# An antibody against a Nonlabens ribosome-associated protein

Let's begin with an aspartate. It sits on a strand of our target, an HPF/RaiA family ribosome-associated protein from Nonlabens, and our starting antibody Fv meets its negative charge with arginines.

The target: MVHFNYSHLTRSKKLEDFIESSLATIITNDVPVSSVYCFLSRAFDHRDRLKSTLKMQVRLESSDSFVLEKSAGNFKSAYKQMAEELQYMFKKSDPDQALASA

The starting Fv: VH: EVQLVESGGGLVQPGRSLRLSCTASGFNFDDYSMSWVRQAPGKGLEWVAEIDLFAGFIHTEYAESVKGRFTISRDDSKSIVYLQMNSLRTEDTALYYCTRLKLVQLSSPGRYRPVMDVWGKGTTVTVSS VL: DIQMTQSPSSVSASVGDRVTITCRASQSISRYLNWYQQKPGKAPKLLIYATSTLQSGVPSRFSGSGSGTDFTLTISSLQPEDFASYFCQQYYKGTYTFGGGTKVEME

The predicted pose of the binder on its target:
Amino acid sequence: MVHFNYSHLTRSKKLEDFIESSLATIITNDVPVSSVYCFLSRAFDHRDRLKSTLKMQVRLESSDSFVLEKSAGNFKSAYKQMAEELQYMFKKSDPDQALASA
Amino acid sequence: EVQLVESGGGLVQPGRSLRLSCTASGFNFDDYSMSWVRQAPGKGLEWVAEIDLFAGFIHTEYAESVKGRFTISRDDSKSIVYLQMNSLRTEDTALYYCTRLKLVQLSSPGRYRPVMDVWGKGTTVTVSS
Amino acid sequence: DIQMTQSPSSVSASVGDRVTITCRASQSISRYLNWYQQKPGKAPKLLIYATSTLQSGVPSRFSGSGSGTDFTLTISSLQPEDFASYFCQQYYKGTYTFGGGTKVEME
């Protein structure tokens, strides 16, 4: 279900396990997810600081997808910011739930 | 300016194979997902397959009627989408369209839906004895 | 799969007429419905997405409405170039499915 790709970086099973465990608690809401794609890269920002960037696509069983990108000093921190936004998106901004509850 | 041109259609017997091609131009092909939709003579439209691209990942989906028989693929260096059609049946007879999928952002931040915003003129596949 | 039922299958109309086309889904599709126009021998053209949002370059005489299971495409004042077939399409769940089409033809 969750797929990882690294841009010129060594794979980290520890990081993958952390992300997968966290997503399992978020995805258990009533919005079915079919797959998740995670892309990890590092680059210098406009101030020459090394940033770890996580890009994620969450594909729903509907036609919808969530697309998010977060950068931080490390991938765990980037993911934590992303997880807060994902939890909000799954709970508050679902047009399907809004229409069903009208 | 944006164009999709399908080719590879023809007359084939049931059980045979064909490969359709769709050549894209006028846009950055790597930024878009693509799909195939077919239209049987005098009938409505039927979605066939989709190939999505995200950050180096490729995701494919198929209509139940073609799953296991058809394979969608893409060659980004040539800006071509393919549809490999195996074990063809008479009910596969149709005009086959290539389409571009544009992800439109919804009012919710970071939530997107695909729309088929560009279509080709189609290529005809006829499956008969 | 979600079945999409269009009505009428055809309509005869004159330039200047108001034309209404209906599409019904077999289950709720929220607002995830597109409308396409197809002229004979031509590729389909996206008119409306998300029930009511006009695609760029589509004249304002076209409008869409509805939610849940019942949707309507309206052409407020039919023009000569509007004689064509129109298709609805759901993109809510599973695979995409299209309505059977409505042919708008000159009376």
């Amino acid at each position: 279900m969750v797929h990882f790709n690294y841009s010129h970086l060594t794979r980290s099973k520890k990081l993958e396990d952390f992300i997968e465990s966290s997503l399992a608690t978020i995805i258990t809401n009533d919005v079915p997810v079919s797959s998740v794609y995670c892309f990890l890269s590092r680059a210098f920002d406009h101030r020459d600081r090394l940033k770890s960037t996580l890009k994620m696509q969450v594909r729903l069983e509907s036609s919808d997808s969530f697309v998010l990108e977060k950068s931080a000093g490390n991938f765990k921190s980037a993911y934590k910011q992303m997880a807060e936004e994902l939890q909000y998106m799954f709970k508050k901004s679902d047009p399907d739930q809004a229409l069903a509850s009208a | 300016e944006v164009q999709l041109v399908e080719s590879g259609g023809g007359l084939v017997q049931p059980g045979r194979s064909l490969r359709l091609s769709c050549t894209a131009s006028g846009f950055n092909f790597d930024d878009y997902s693509m799909s195939w939709v077919r239209q049987a003579p005098g009938k409505g439209l039927e979605w066939v397959a989709e190939i999505d691209l995200f950050a180096g990942f490729i995701h494919t989906e198929y209509a139940e009627s073609v799953k296991g028989r058809f394979t969608i693929s893409r060659d980004d260096s040539k800006s071509i989408v393919y549809l490999q059609m195996n074990s063809l049946r008479t009910e596969d007879t149709a005009l086959y369209y290539c389409t571009r999928l544009k992800l439109v952002q919804l009012s919710s931040p970071g939530r997107y839906r695909p729309v088929m915003d560009v279509w080709g003129k189609g290529t005809t596949v006829t499956v008969s004895s | 799969d979600i079945q999409m039922t269009q009505s009428p299958s055809s309509v005869s109309a004159s330039v200047g007429d108001r034309v209404t086309i209906t599409c019904r889904a077999s289950q709720s599709i929220s607002r995830y419905l597109n409308w396409y126009q197809q002229k004979p021998g031509k590729a389909p053209k996206l008119l409306i997405y998300a029930t009511s949002t006009l695609q760029s370059g589509v004249p304002s005489r076209f409008s869409g409405s509805g939610s849940g299971t019942d949707f309507t495409l309206t052409i407020s004042s039919l023009q000569p170039e509007d004689f064509a077939s129109y298709f609805c399409q759901q993109y809510y769940k599973g695979t995409y499915t299209f309505g059977g089409g409505t042919k708008v033809e000159m009376e």

Every structure and effect on binding here comes from computation rather than experiment. Numbering runs sequentially along each chain.

That aspartate is target Asp64, paired with heavy-chain Arg111 and Arg113 in CDR-H3. CDR-H2 covers target Tyr37 and its neighbours, while heavy-chain Glu50 and Asp52 form salt bridges with target Arg59. Each design is compared with its parent, the best design so far.

## Heavy-chain A55G and R113G

Together, A55G and R113G are predicted to diminish binding. Heavy-chain residue 55 trades packing on target Phe39 for a backbone hydrogen bond to Asn5, and heavy-chain residue 113 loses its salt bridge to target Asp64. The new bond probably cannot repay the missing side chains. We keep the parent.

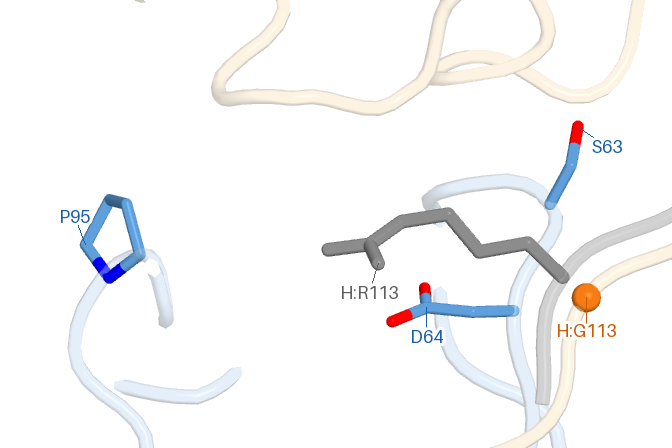
Heavy-chain R113G near target Ser63, Asp64 and Pro95, with the old side chain gray, the new one orange and target residues blue. The close-ups each come from a single predicted structure, whose polar contacts are dashed; the discussion ignores those that don't recur across predictions.

## Heavy-chain F57L and R111M

With F57L and R111M, predicted affinity decreases sharply. In the parent, heavy-chain Phe57 spreads its ring across target His3, Phe4, Asn5, Tyr37 and Cys38, while heavy-chain Arg111 lies against target Asp64 and Phe66. Ring and charge disappear together, and this design cannot be placed reliably, so its contacts are unknown.

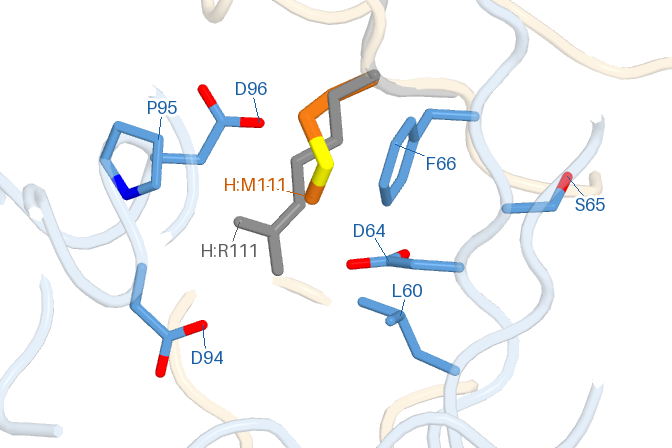
Heavy-chain R111M near target Leu60, Asp64 and Phe66.

## Heavy-chain A55V and Q105P

A55V with Q105P is predicted to boost binding. Valine keeps alanine's contact with target Phe39 and also reaches Lys55. In CDR-H3, where glutamine had no lasting contact, proline packs against target Leu99, and their backbones hydrogen-bond. The heavy-chain Gly56 backbone also bonds to target Asn5. Either replacement could be responsible, and both carry forward.

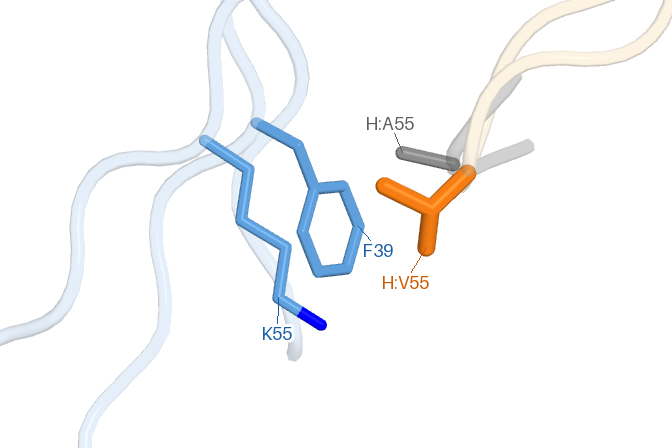
Heavy-chain A55V beside target Phe39 and Lys55.

## Heavy-chain L106V and light-chain Y32F

The design with L106V and Y32F is expected to be a much weaker binder. The shorter valine only grazes target Ala98, where leucine packed. Light-chain Phe32 still touches target Asp64 and exchanges Ser62 for Pro95, but lacks the hydroxyl for tyrosine's hydrogen bond to Asp64. Both losses may matter.

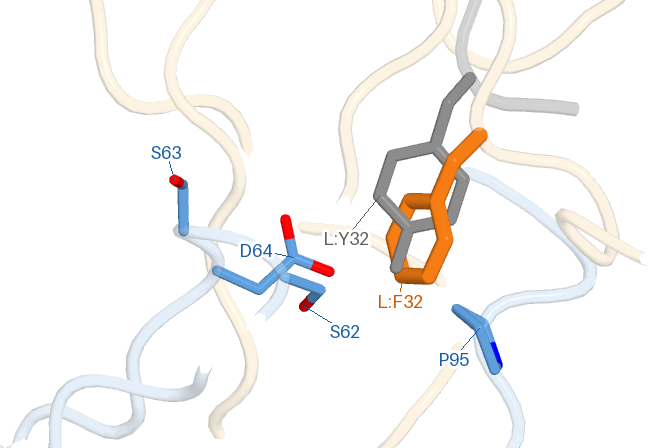
Light-chain Y32F near target Ser62, Asp64 and Pro95.

## Heavy-chain G56A and R111Y

G56A and R111Y are predicted to diminish binding greatly. The parent's glycine bonds to target Asn5 through its backbone, and its arginine pairs with target Asp64. No trustworthy pose emerges, so we can only suspect that alanine constrains the loop or that the charge is missed.

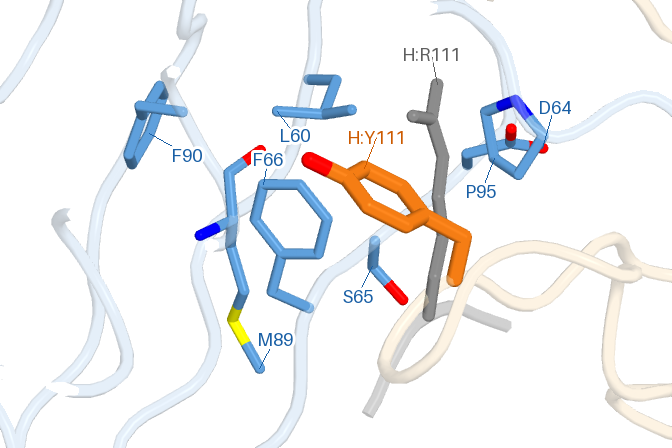
Heavy-chain R111Y, overlaid on the parent's pose, near target Asp64, Phe66 and Met89.

## Heavy-chain R111I and R113K

Given R111I and R113K, the antibody is predicted to bind far more weakly. It adopts a different pose, with isoleucine against target Leu68 and Met89 instead of Asp64 and Phe66. Lysine keeps a salt bridge to target Asp64 and touches Phe66, so a positive charge at heavy-chain position 113 alone seems insufficient.

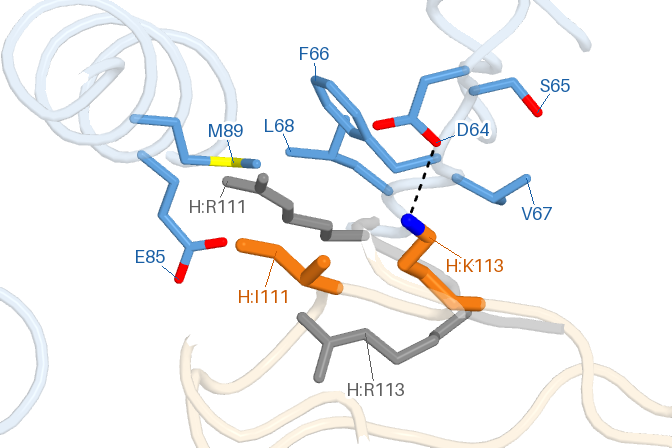
Heavy-chain R111I and R113K, with the parent overlaid on the new pose, near target Asp64, Phe66, Leu68 and Met89.

## Heavy-chain F54M

F54M leaves predicted affinity essentially unchanged. Methionine preserves packing on target Tyr37 and Gln57, giving up Lys55 and Met56 for Arg59. A flexible hydrophobic chain apparently serves about as well as the ring. The parent stays.

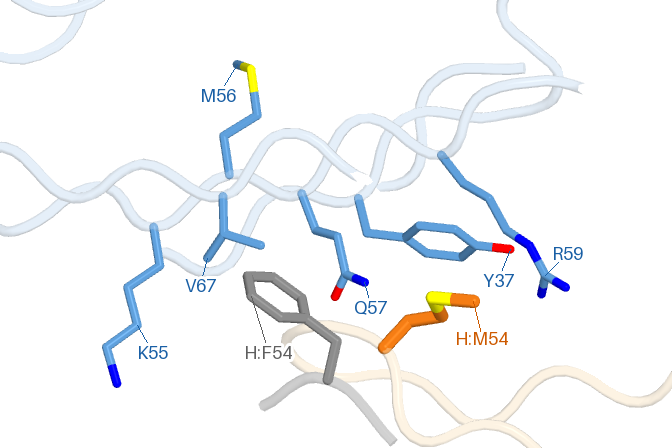
Heavy-chain F54M among target Tyr37, Lys55, Gln57 and Arg59.

## Heavy-chain Y112L

With Y112L, predicted affinity increases. Leucine, like tyrosine, rests on target Val67 and makes a backbone hydrogen bond with Ser65, so the ring seems dispensable. Heavy-chain Ser108 gains a hydrogen bond to the backbone of target Asp94, perhaps because the loop settles differently. This design becomes the parent.

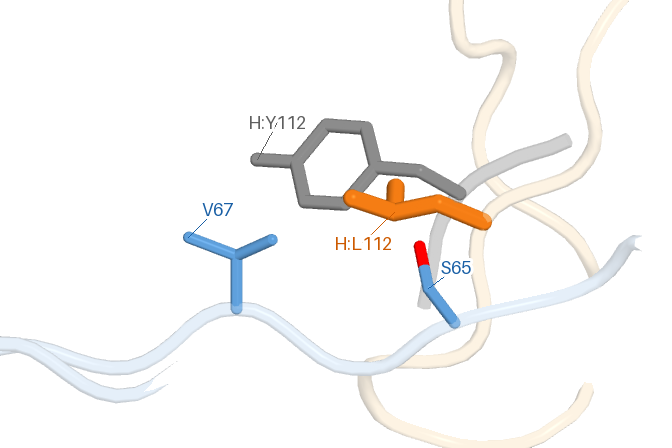
Heavy-chain Y112L beside target Ser65 and Val67.

## Heavy-chain L103I and light-chain R31S

L103I with R31S is expected to give a far weaker binder. In the parent, heavy-chain Leu103 only brushes target Ser65, and light-chain Arg31 packs against target Asp96. Removing a positive charge near that acid might hurt, but the new pose is too uncertain to tell us.

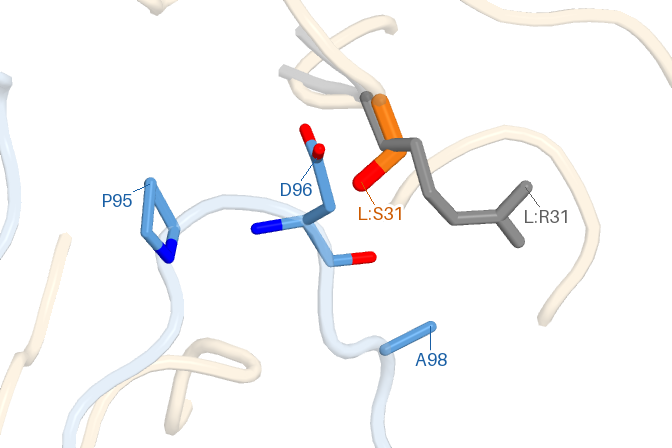
Light-chain R31S, overlaid on the parent's pose, near target Pro95, Asp96 and Ala98.

## Heavy-chain R113N and light-chain Y92T

Predicted affinity decreases steeply with R113N and Y92T. The arginine paired with target Asp64, and the tyrosine leaned on target Ser62. Neither shorter replacement holds a contact, and the antibody sits differently, suggesting that one or both originals helped position it.

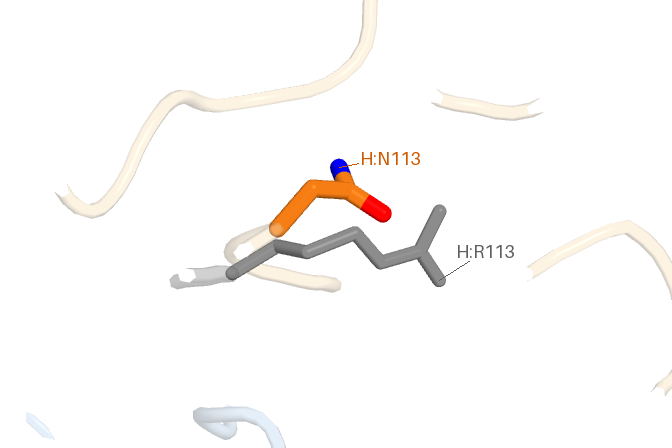
Heavy-chain R113N, with the parent overlaid on the new pose and no target residue close enough to draw.

## Heavy-chain F57N and R111S

The design carrying F57N and R111S is predicted to bind much more weakly. The parent's ring covers the target patch around Phe4 and Tyr37, and its arginine now hydrogen-bonds to target Ser62 and Ser93 besides pairing with Asp64. Small polar residues probably cannot fill these roles, though we have no dependable pose to check.

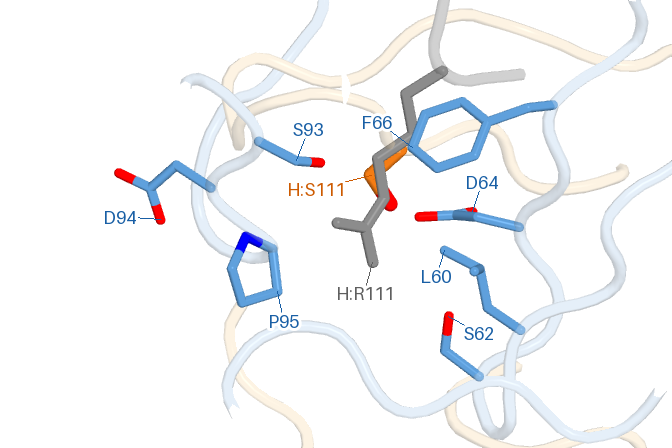
Heavy-chain R111S, overlaid on the parent's pose, near target Ser62, Asp64 and Ser93.

## Heavy-chain K102E

K102E is predicted to diminish binding. Neither lysine nor glutamate steadily touches the target, so contacts don't explain this. Reversing the charge might disturb CDR-H3 or disfavor its approach to the target's aspartates.

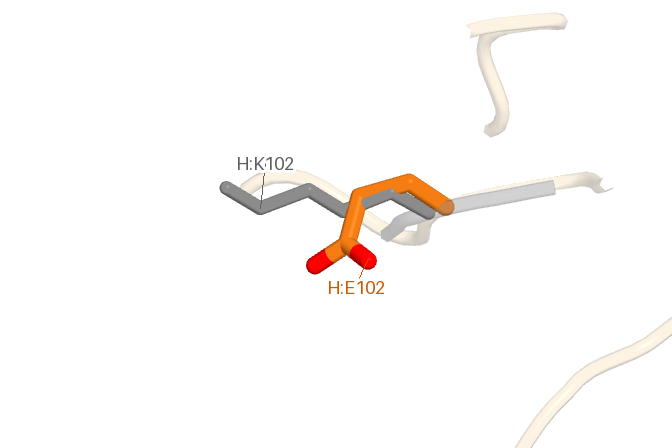
Heavy-chain K102E, with no target residue close enough to draw.

## Heavy-chain D52E and V55A

Combine D52E with V55A, and predicted affinity decreases greatly. Glutamate keeps the salt bridge to target Arg59, while alanine keeps target Phe39, loses Lys55 and gains a backbone bond to Asn5. The pose shifts, and heavy-chain Gly56 loses its own bond to that asparagine. A longer acid, reduced packing or both may unsettle CDR-H2.

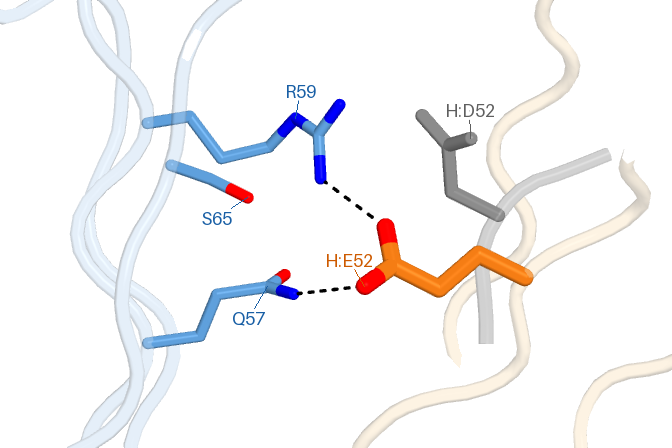
Heavy-chain D52E near target Gln57, Arg59 and Ser65.

## Heavy-chain V55F

With V55F, the antibody is predicted to bind about as tightly as before. Phenylalanine covers target Phe39 and Lys55, as valine does, and takes over the backbone bond to target Asn5 from heavy-chain Gly56. Extra bulk seems to buy nothing, so valine stays.

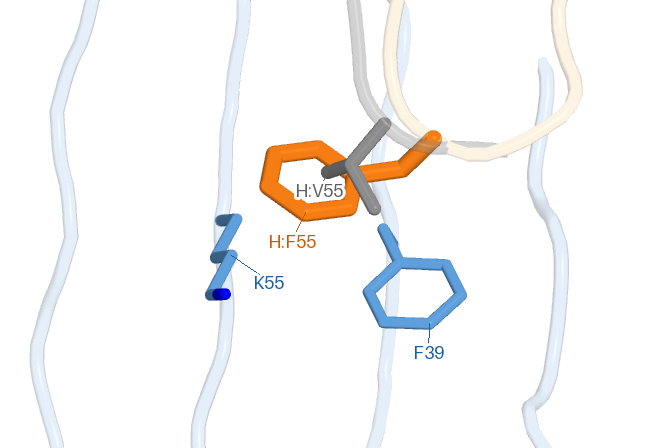
Heavy-chain V55F beside target Phe39 and Lys55.

## Heavy-chain L112Y and P114N

L112Y with P114N is expected to make a much weaker binder. Tyrosine retains the contacts with target Ser65 and Val67, but asparagine loses proline's packing on target Ser63. The bond from heavy-chain Ser108 to target Asp94, which arrived with leucine, also disappears. Undoing that earlier replacement plausibly explains part of the drop.

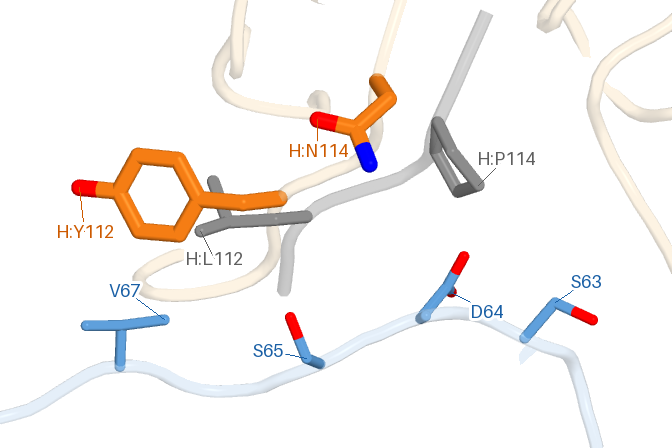
Heavy-chain L112Y and P114N near target Ser63, Asp64, Ser65 and Val67.

## Heavy-chain F54M and P114N

With F54M and P114N, the antibody is predicted to bind more tightly. Methionine again lies against target Tyr37, Gln57 and Arg59. Asparagine gives up target Ser63, but heavy-chain Arg113 now packs there and hydrogen-bonds to the backbone of target Ser62. F54M was neutral in an earlier parent and P114N never appears alone, so the gain may depend on context. Both carry forward.

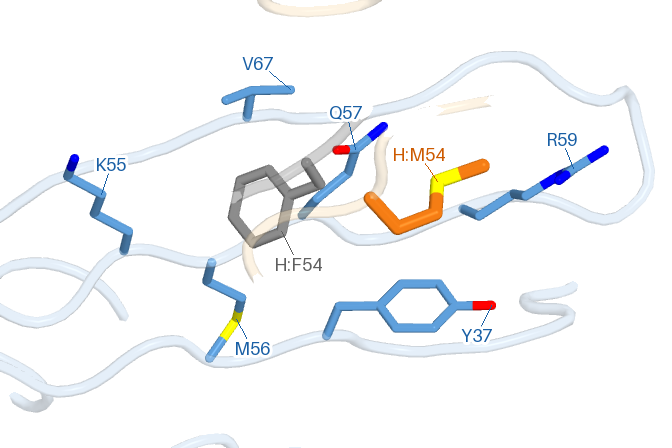
Heavy-chain F54M near target Tyr37, Gln57 and Arg59.

## Heavy-chain L106N and light-chain A50Y

L106N and A50Y are predicted to diminish binding severely. Asparagine turns leucine's packing on target Asp64 into a hydrogen bond, while light-chain position 50 has no stable contact either way. Heavy-chain Met54 and Pro109 lose their packing on target Gln57 and Tyr88, respectively, which may outweigh the new bond.

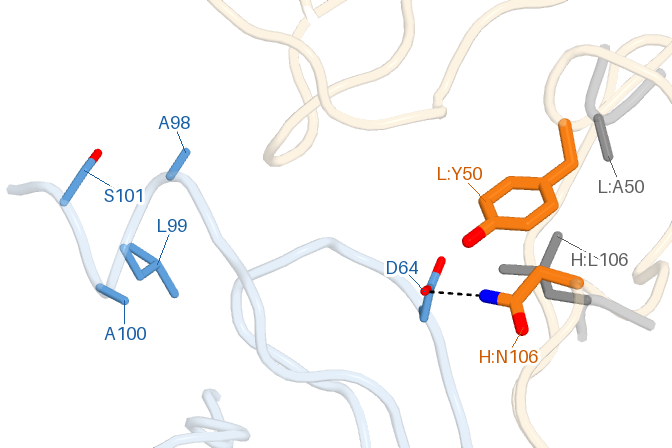
Heavy-chain L106N and light-chain A50Y near target Asp64, Ala98 and Leu99.

## What this target wants

The best design carries heavy-chain F54M, A55V, Q105P, Y112L and P114N. Its interface is confidently modelled, and it is predicted to bind far more tightly than the start.

Its sequence: VH: EVQLVESGGGLVQPGRSLRLSCTASGFNFDDYSMSWVRQAPGKGLEWVAEIDLMVGFIHTEYAESVKGRFTISRDDSKSIVYLQMNSLRTEDTALYYCTRLKLVPLSSPGRLRNVMDVWGKGTTVTVSS VL: DIQMTQSPSSVSASVGDRVTITCRASQSISRYLNWYQQKPGKAPKLLIYATSTLQSGVPSRFSGSGSGTDFTLTISSLQPEDFASYFCQQYYKGTYTFGGGTKVEME

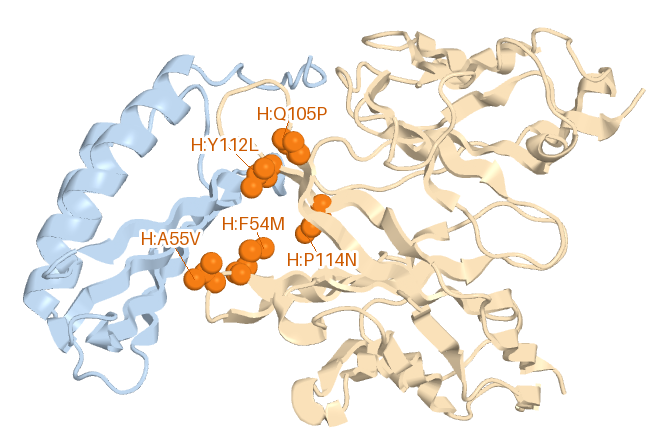
The final complex, with the target pale blue, the binder pale orange and side chains that differ from the start as orange spheres.

So we return to target Asp64. The predictions favor surrounding it with arginines at heavy-chain 111 and 113, leucine at heavy-chain 106 and a hydrogen-bonding tyrosine at light-chain 32. At heavy-chain 112, whose backbone pairs with target Ser65, they prefer leucine to tyrosine.

In heavy-chain CDR-H2, they favor aspartate at 52 facing target Arg59, methionine or phenylalanine at 54, valine or phenylalanine at 55, glycine at 56, and an aromatic ring at 57 against target Tyr37 and its neighbours.

They argue against removing those arginines, trading hydrophobic packing for small polar side chains, or putting an acid at heavy-chain 102. Most of these preferences come from paired replacements, so the overall pattern is firmer than any single position: positive charge around the target's aspartate, and hydrophobic cover across the neighbouring strands.